# Designing an antibody Fv against a Bacteroidota toxin

The target is a toxin from Bacteroidota, possibly a single domain of it, and the starting design is an antibody Fv.

Target sequence: MAKVILRQEAIDDLNDIWDYTFEKWSEKQADRYYLTLKFACMQIGENPELGKQYDGINSNLLGLRTGKHIIFYQQIAEDEIEIIRILHERMDLKNRIDE

Starting design: VH: EVQLVQSGGDLVQPGGSLRLSCAVSGFTFSKYYMTWVRQAPGRGLEWVSLIFLAGNTNYADSVKGRFTISRDNSKNTLYLQMNSLRVEDTAVYYCARVIVPGSGGLAIDYWGQGTLVTVSS VL: DIQMTQSPSALSASVGDRVTITCQASQDVYDFLNWYQQKPGKAPKLLIYDASTLQTGVPSRFSGGGSGTDFTFTISSLQPEDIATYYCHQSDWQTSTFGQGTKVELK

This is the structural model for those sequences.
Amino acid sequence: MAKVILRQEAIDDLNDIWDYTFEKWSEKQADRYYLTLKFACMQIGENPELGKQYDGINSNLLGLRTGKHIIFYQQIAEDEIEIIRILHERMDLKNRIDE
Amino acid sequence: EVQLVQSGGDLVQPGGSLRLSCAVSGFTFSKYYMTWVRQAPGRGLEWVSLIFLAGNTNYADSVKGRFTISRDNSKNTLYLQMNSLRVEDTAVYYCARVIVPGSGGLAIDYWGQGTLVTVSS
Amino acid sequence: DIQMTQSPSALSASVGDRVTITCQASQDVYDFLNWYQQKPGKAPKLLIYDASTLQTGVPSRFSGGGSGTDFTFTISSLQPEDIATYYCHQSDWQTSTFGQGTKVELK
Repeated sequence: MAKVILRQEAIDDLNDIWDYTFEKWSEKQADRYYLTLKFACMQIGENPELGKQYDGINSNLLGLRTGKHIIFYQQIAEDEIEIIRILHERMDLKNRIDE
Repeated sequence: EVQLVQSGGDLVQPGGSLRLSCAVSGFTFSKYYMTWVRQAPGRGLEWVSLIFLAGNTNYADSVKGRFTISRDNSKNTLYLQMNSLRVEDTAVYYCARVIVPGSGGLAIDYWGQGTLVTVSS
Repeated sequence: DIQMTQSPSALSASVGDRVTITCQASQDVYDFLNWYQQKPGKAPKLLIYDASTLQTGVPSRFSGGGSGTDFTFTISSLQPEDIATYYCHQSDWQTSTFGQGTKVELK
């Protein structure tokens, strides 16, 4: 199984999603959704083929949709996956990934 | 052709143990998440357990600590070890194959034929 | 815990009727919603996943809709072979809950 590394921007995305979900709904909903996203990141390490290609953004970029967000990742070595960003499906994905 | 063939159902006493088996063919077993779902006679479906590709597991609260899901990829076989059985565990048990569709949720696309487990004194 | 509530619990309809079943989740389950058909003595069969996507080989008279907490399942023109119990199902890596089922019978 591949080692999963979260880029700092992806960690920040997770925290921002928790804060937004907490403010909009509740702590219980924020915790549940945060864990759903973290668990999906772990599953990418077990099965990198879960996501689909986003060639229009980057030639090696994969994305796994989870709830309202897309987890963007790349395989950076034979046994190593980097989680790039976790962005809302309605965001300007190309612009946000280059940040 | 995808096939899930179940065995191991029996009549057992409360407090007893039983191991269910599910032999699969027609797909690459090691690349699929697998689950157990049960159905008490005349009742609805109840999820029991999920096993991940790396061997992590998840359980319904009603069976946690008593049931253990496992897999042997070399034998293409899924198992459910059931300990400390109770009357309310009486059900048809289904093994099933899990897919991750485009939403990122989980769905069950193939089911075994079911095997009856009866727990009674 | 996520609760899934189906309505109605049972219904009778004639061949050719439009049949609608609803499913309500106690929490937002996004599009993580499936529909299964189960005939007596048989294992369930997946009909719809991602709330509205038909599984391969499923007739087009079956459809699903909704998102979040409120979902619908429709048979546009009931056929005799559609007599079964139908289950909605929410599932992700953490939770998996079925509705109580809706029994569909011929009138």

All structures and binding effects here are computed predictions, not experimental measurements. Numbering runs sequentially along each chain, without an antibody numbering scheme. Binder residues are marked VH or VL, and unmarked residues belong to the toxin.

VH F52 and VL W93 rest against helical F39 and Q43, and VH Y33 hydrogen-bonds to Q43. VH L53 and A54 meet E46, while VH V100 touches L50. VL D28 and Q94 reach R32, VL Y30 and F32 cover the stretch from T66 to K68, and VL D31 pairs with R65.

Each mutant is built on the current lead, the best design so far, and compared with it.

## VH L53F/A54G

In CDR-H2, VH L53 touches E46 and N47, VH A54 touches M1 and E46, and both hydrogen-bond to E46 through their backbones. What follows from enlarging one and trimming the other?

Prediction: The mutant scores below the starting design, which remains the lead. It cannot be placed reliably on the toxin. Crowding or extra flexibility could be responsible, but the mutations cannot be judged separately.

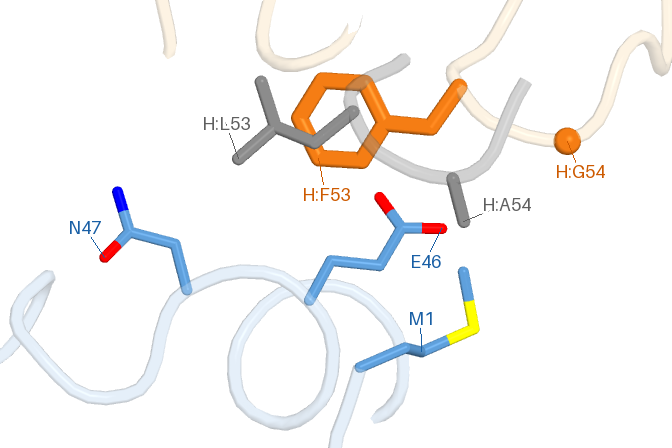
VH L53F/A54G near M1, E46 and N47, with old side chains in gray, new ones in orange and toxin residues in blue. Each close-up shows one of several predicted models, with close polar atoms joined by dashes; the text follows the consensus of the predictions, so the two can differ.

## VL D31E

VL D31, in CDR-L1, forms a salt bridge with R65. How does a longer side chain of the same charge fare?

Prediction: It underperforms in silico and is set aside. No dependable pose emerges, so the contacts offer no explanation.

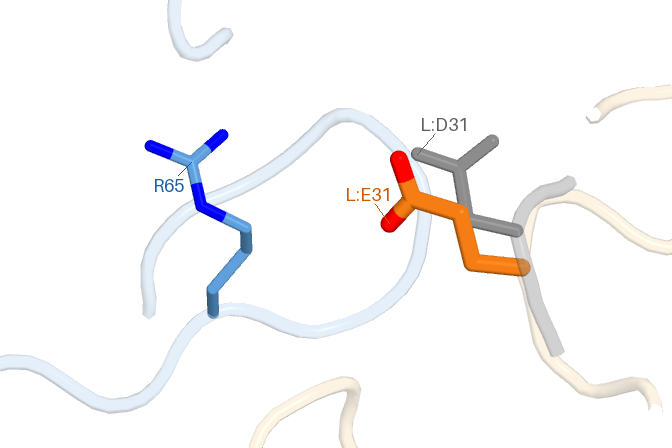
VL D31E beside R65.

## VL Q94V

VL Q94, in CDR-L3, touches L35 and hydrogen-bonds to T36 and the R32 backbone. What happens with a short, nonpolar valine?

Prediction: The modelled interface improves, and this mutant becomes the current lead. Valine gives up those hydrogen bonds and nestles against L35 and T36. VL D92 now presses against T36, and VL Q27 gains a hydrogen bond to R32. A compact hydrophobic group probably fits this helix face better.

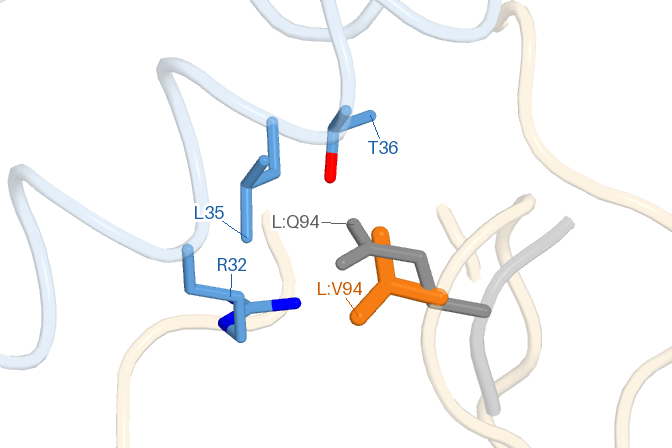
VL Q94V with R32, L35 and T36.

## VL V94K

VL V94 lies against L35 and T36. Is there a place here for lysine?

Prediction: The mutant is expected to be a far weaker binder, so valine stays. Its pose is uncertain. A long, positive side chain plausibly suits neither nonpolar L35 nor nearby R32.

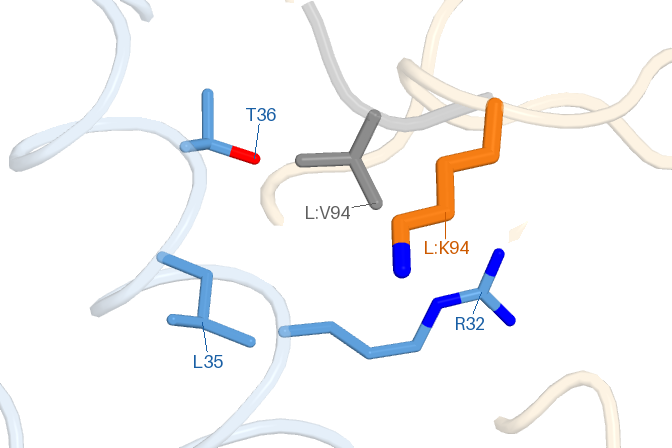
VL V94K with R32, L35 and T36.

## VL D92I

VL D92, also in CDR-L3, makes a salt bridge with R32 and both touches and hydrogen-bonds to T36. What does isoleucine do in its place?

Prediction: The modelled interface deteriorates sharply, and aspartate is kept. The mutant finds no convincing position, probably because isoleucine can supply neither the charge pairing nor the hydrogen bond.

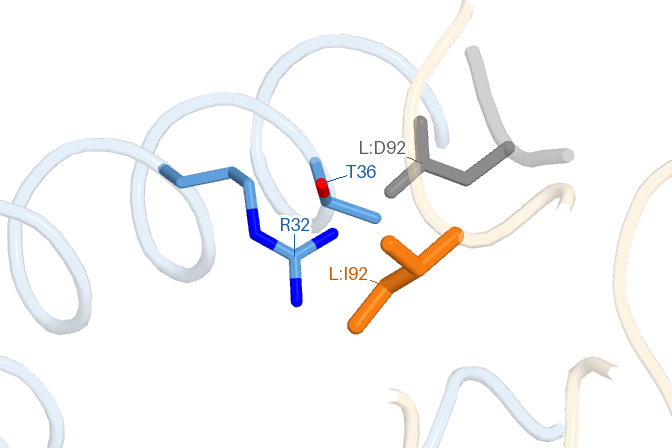
VL D92I, laid onto the earlier design's pose, with R32 and T36.

## VL D31E with Q94V present

VL D31 still pairs with R65 in the current lead. How does glutamate fare in this background?

Prediction: This time it scores above the lead and is carried forward. VL E31 keeps the salt bridge, although the backbone hydrogen bond from VH G104 to R65 disappears, as does the bond from VL Q27 to R32. The contacts do not explain the gain, but the reversal suggests that this mutation depends on its surroundings.

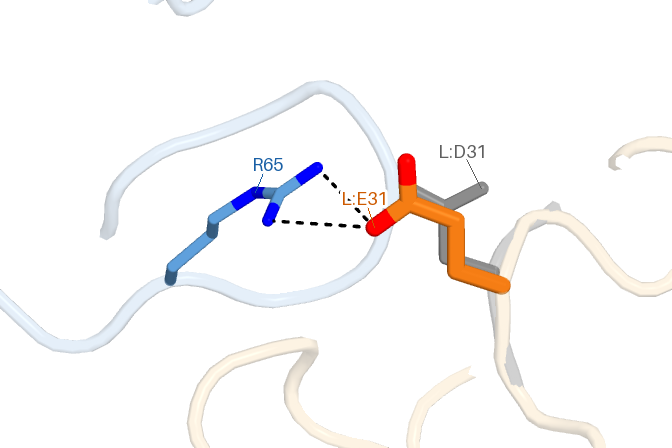
VL D31E beside R65, in the VL Q94V background.

## VL W93G

VL W93, in CDR-L3, spreads across F39, A40 and Q43. What is the effect of removing its side chain?

Prediction: The mutant falls far below the current lead in score and is dropped. It has no trustworthy pose. Glycine presumably leaves bare the surface that the broad indole ring covered, and may also loosen the loop.

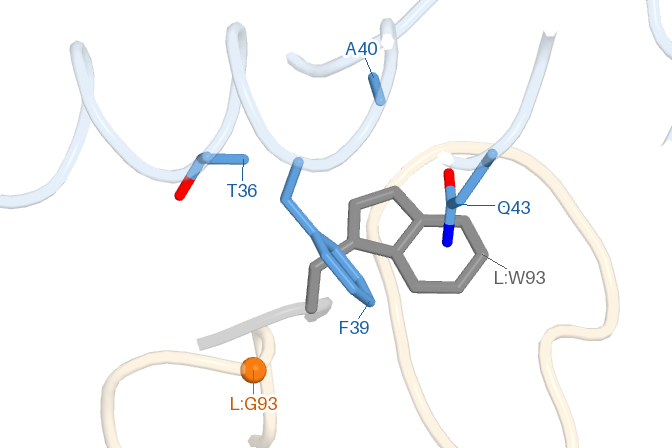
VL W93G with T36, F39, A40 and Q43.

## VL D92N

VL D92 engages R32 and T36. How does asparagine, similar in shape but neutral, compare?

Prediction: A much weaker binder is expected, and aspartate stays. Again the placement is unresolved. Since asparagine can still hydrogen-bond, this result and the isoleucine result together point to the negative charge as the likely requirement.

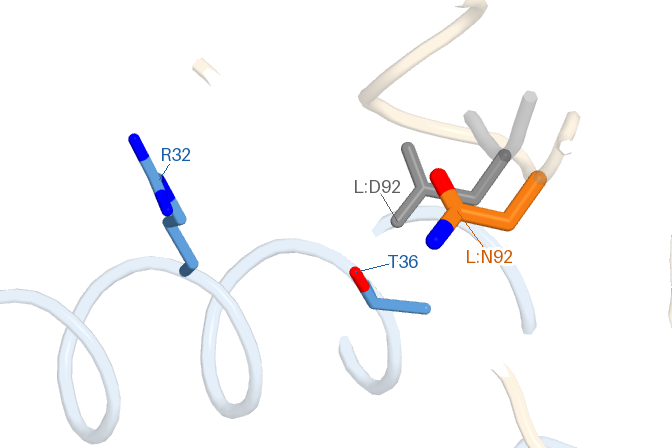
VL D92N with R32 and T36.

## VL F32L

VL F32, in CDR-L1, sits against T66 and G67. What changes when leucine replaces the ring?

Prediction: The mutant underperforms in silico and is not kept. Leucine makes no lasting contact with the toxin, and the backbone hydrogen bond between VH S103 and G67 is lost. VL E31 gains a salt bridge to K68 and VL W93 reaches L50, apparently without compensating. The flat ring probably covers this stretch better.

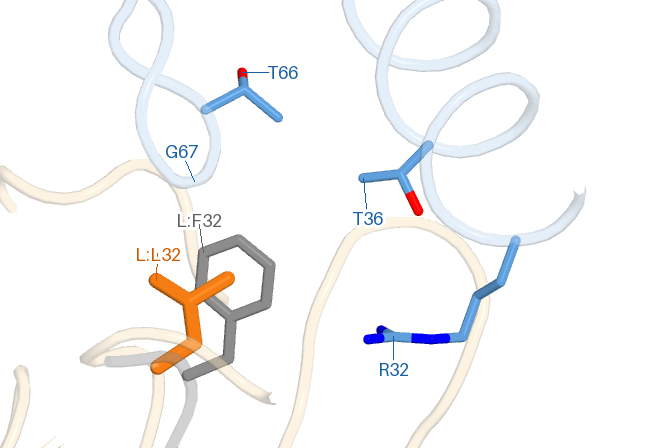
VL F32L with R32, T36, T66 and G67.

## VH A54E with VL Y30F

VH A54 touches E46 and bonds to it through the backbone. VL Y30 hydrogen-bonds to Q29 and leans on Y33, G67 and K68. What comes of adding an acid to one chain and removing a hydroxyl from the other?

Prediction: The modelled interface deteriorates greatly, and neither mutation is retained. VH E54 keeps the E46 contacts and touches M1, while VL F30 keeps the ring contacts but loses the Q29 bond. Repulsion from E46, the missing hydrogen bond or both could be the cause.

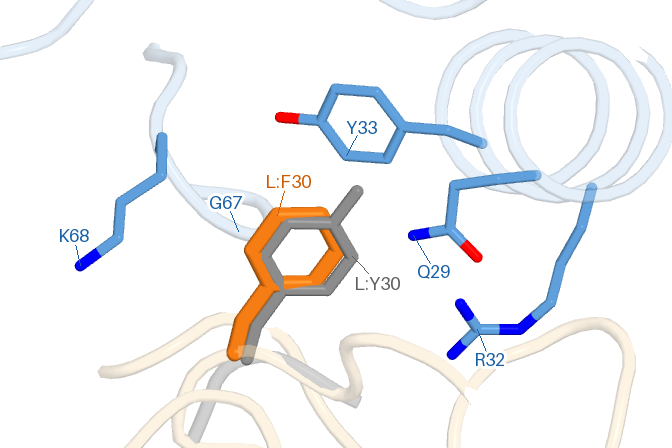
VL Y30F with Q29, R32, Y33, G67 and K68.

## VL D28K

VL D28, in CDR-L1, makes backbone hydrogen bonds with Q29 and R32. What does reversing its charge do?

Prediction: The mutant scores below the current lead, which stands. Lysine preserves those bonds and touches W25, and VL E31 gains a salt bridge to K68. However, VL Y30 slips off G67 and K68. That shift, or the added positive charge near R32, may account for the result.

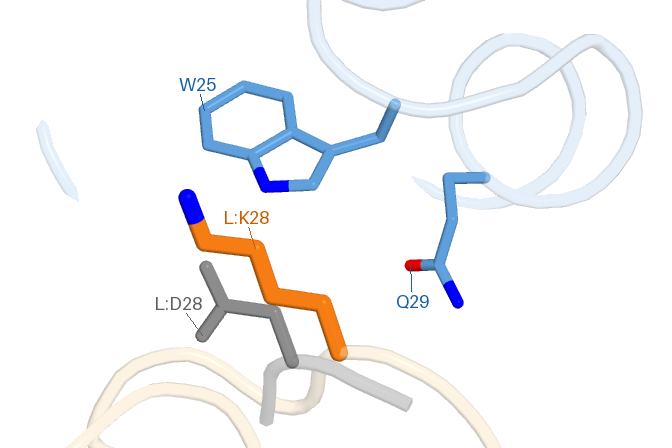
VL D28K with W25 and Q29.

## VH Y32N

VH Y32, in CDR-H1, has no persistent contact with the toxin. Does a change to asparagine register?

Prediction: The mutant outperforms the lead in silico and replaces it. Asparagine makes no lasting contact either, so the contacts leave the gain unexplained. An indirect effect on loop shape is possible.

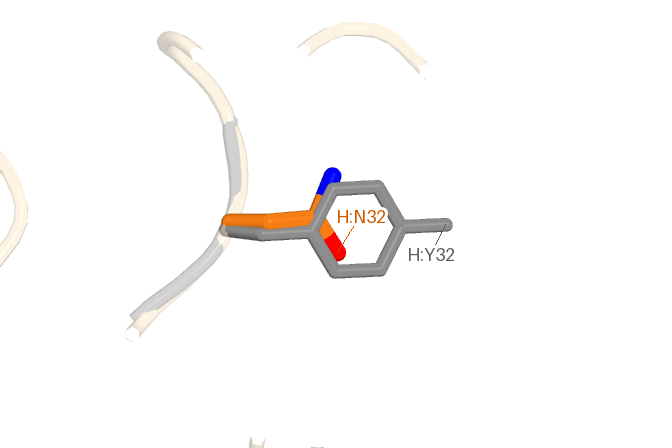
VH Y32N, with no toxin residue close enough to be drawn.

## VH F52M

VH F52, in CDR-H2, rests against F39 and Q43. How does flexible methionine compare with the aromatic ring?

Prediction: It is expected to be a much weaker binder, so phenylalanine remains. Methionine touches F39 but not Q43. VH L53 also loses N47, and VL T95 loses a hydrogen bond to R32. The rigid ring probably bridges this patch and steadies its neighbours.

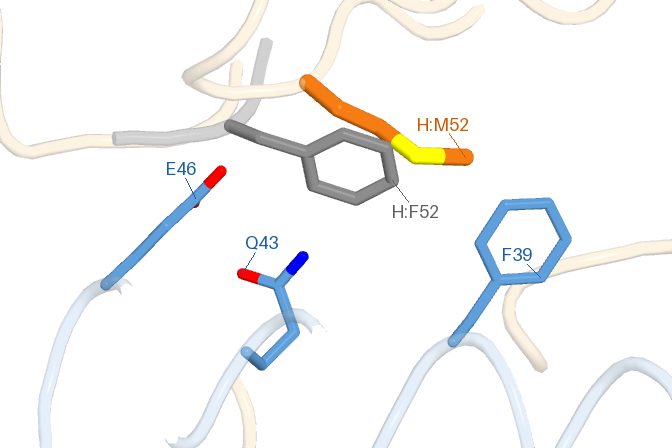
VH F52M with F39, Q43 and E46.

## VH S103D

VH S103, in CDR-H3, shares a backbone-to-backbone hydrogen bond with G67, close to R65. What does a negative charge do here?

Prediction: The mutant scores far below the current lead and is discarded. Aspartate forms a salt bridge with R65, and VH G104 regains its backbone bond to that residue. Yet the G67 bond is lost, along with the bond from VL T95 to R32. The new pairing may pull the loop out of a better arrangement.

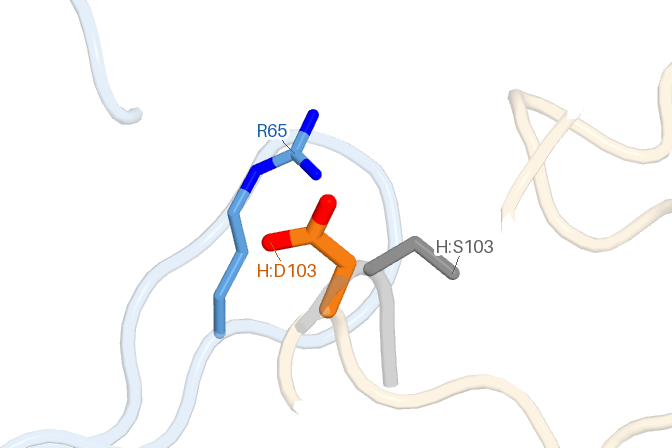
VH S103D beside R65.

## VL D28S

VL D28 holds Q29 and R32 through backbone hydrogen bonds. What happens with a small, neutral serine?

Prediction: The score is essentially unchanged, and the lead keeps aspartate. The backbone bonds persist, and VL E31 adds a salt bridge to K68. The negative charge at this position therefore seems dispensable, even though lysine is disfavored.

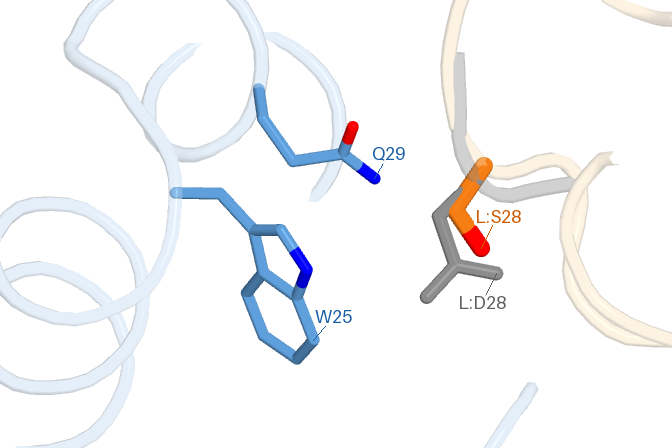
VL D28S with W25 and Q29.

## VH S103R

VH S103 bonds to the G67 backbone. How does a long, positive arginine fare here?

Prediction: The mutant underperforms in silico, and serine stays. Arginine keeps the G67 bond but lies against R65, bringing like charges together. VL Q27 gains contact with toxin K28, while VL T95 again loses its bond to R32. With both charges disfavored, a small neutral residue seems to suit this site.

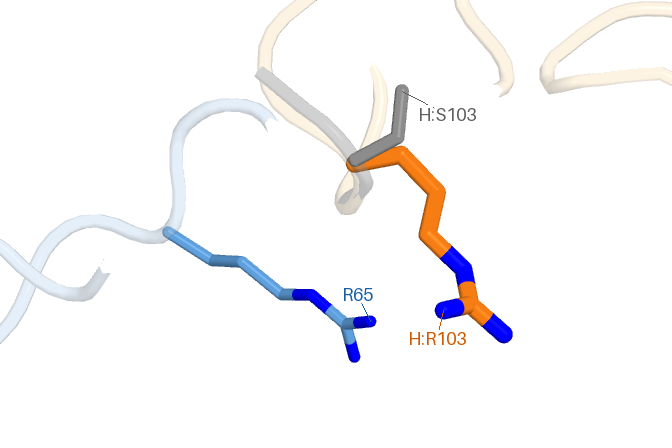
VH S103R beside R65.

## VH T57A/P101T

Neither VH T57 in CDR-H2 nor VH P101 in CDR-H3 touches the toxin consistently. What is the effect of changing both?

Prediction: The modelled interface improves, and both mutations are adopted. The new residues also lack steady contacts, so no direct explanation is apparent. Replacing proline might let CDR-H3 settle differently, but neither mutation can be credited alone.

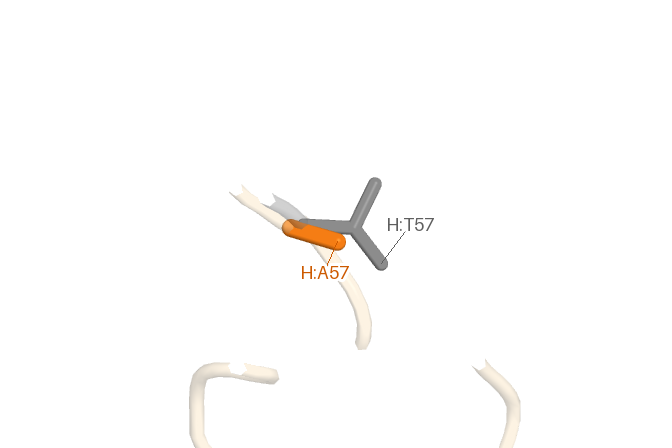
VH T57A, with no toxin residue close enough to be drawn.

## The final design

The best design overall combines VH Y32N/T57A/P101T with VL D31E/Q94V. It scores far above the starting design, and its interface is predicted with confidence.

Final design: VH: EVQLVQSGGDLVQPGGSLRLSCAVSGFTFSKNYMTWVRQAPGRGLEWVSLIFLAGNANYADSVKGRFTISRDNSKNTLYLQMNSLRVEDTAVYYCARVIVTGSGGLAIDYWGQGTLVTVSS VL: DIQMTQSPSALSASVGDRVTITCQASQDVYEFLNWYQQKPGKAPKLLIYDASTLQTGVPSRFSGGGSGTDFTFTISSLQPEDIATYYCHQSDWVTSTFGQGTKVELK

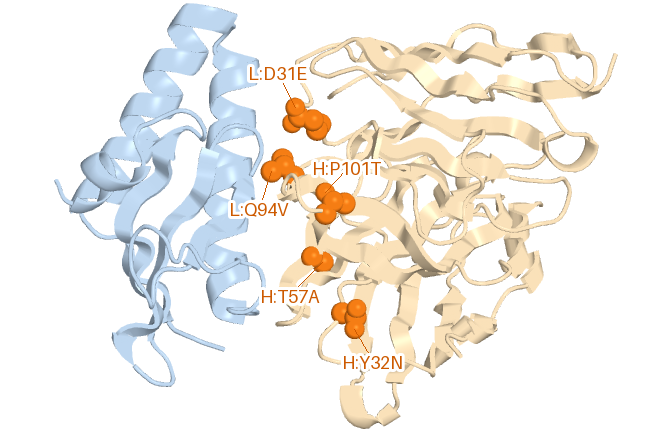
The whole final complex, with the toxin in pale blue, the binder in pale orange and side chains that differ from the start as orange spheres.

## What this target wants from a binder

On the helical face, the predictions favor aromatic rings at VH 52 and VL 93 over F39 and Q43, a compact hydrophobic residue at VL 94 against L35 and T36, and aspartate at VL 92 to engage R32 and T36.

From R65 to K68, they favor phenylalanine at VL 32, a small neutral residue at VH 103, and an acid at VL 31, with glutamate preferred once VL V94 is present. VL Y30, VH L53 and VH A54 also carry contacts, but were changed only in paired mutations, so their individual requirements remain open. VL 28 accepts aspartate or serine.

The predictions argue against lysine at VL 28 or 94, neutralizing VL 92, charging VH 103, and removing the rings at VH 52, VL 32 or VL 93. Loop positions without direct contacts are worth exploring, and an extra salt bridge does not by itself make a stronger predicted binder.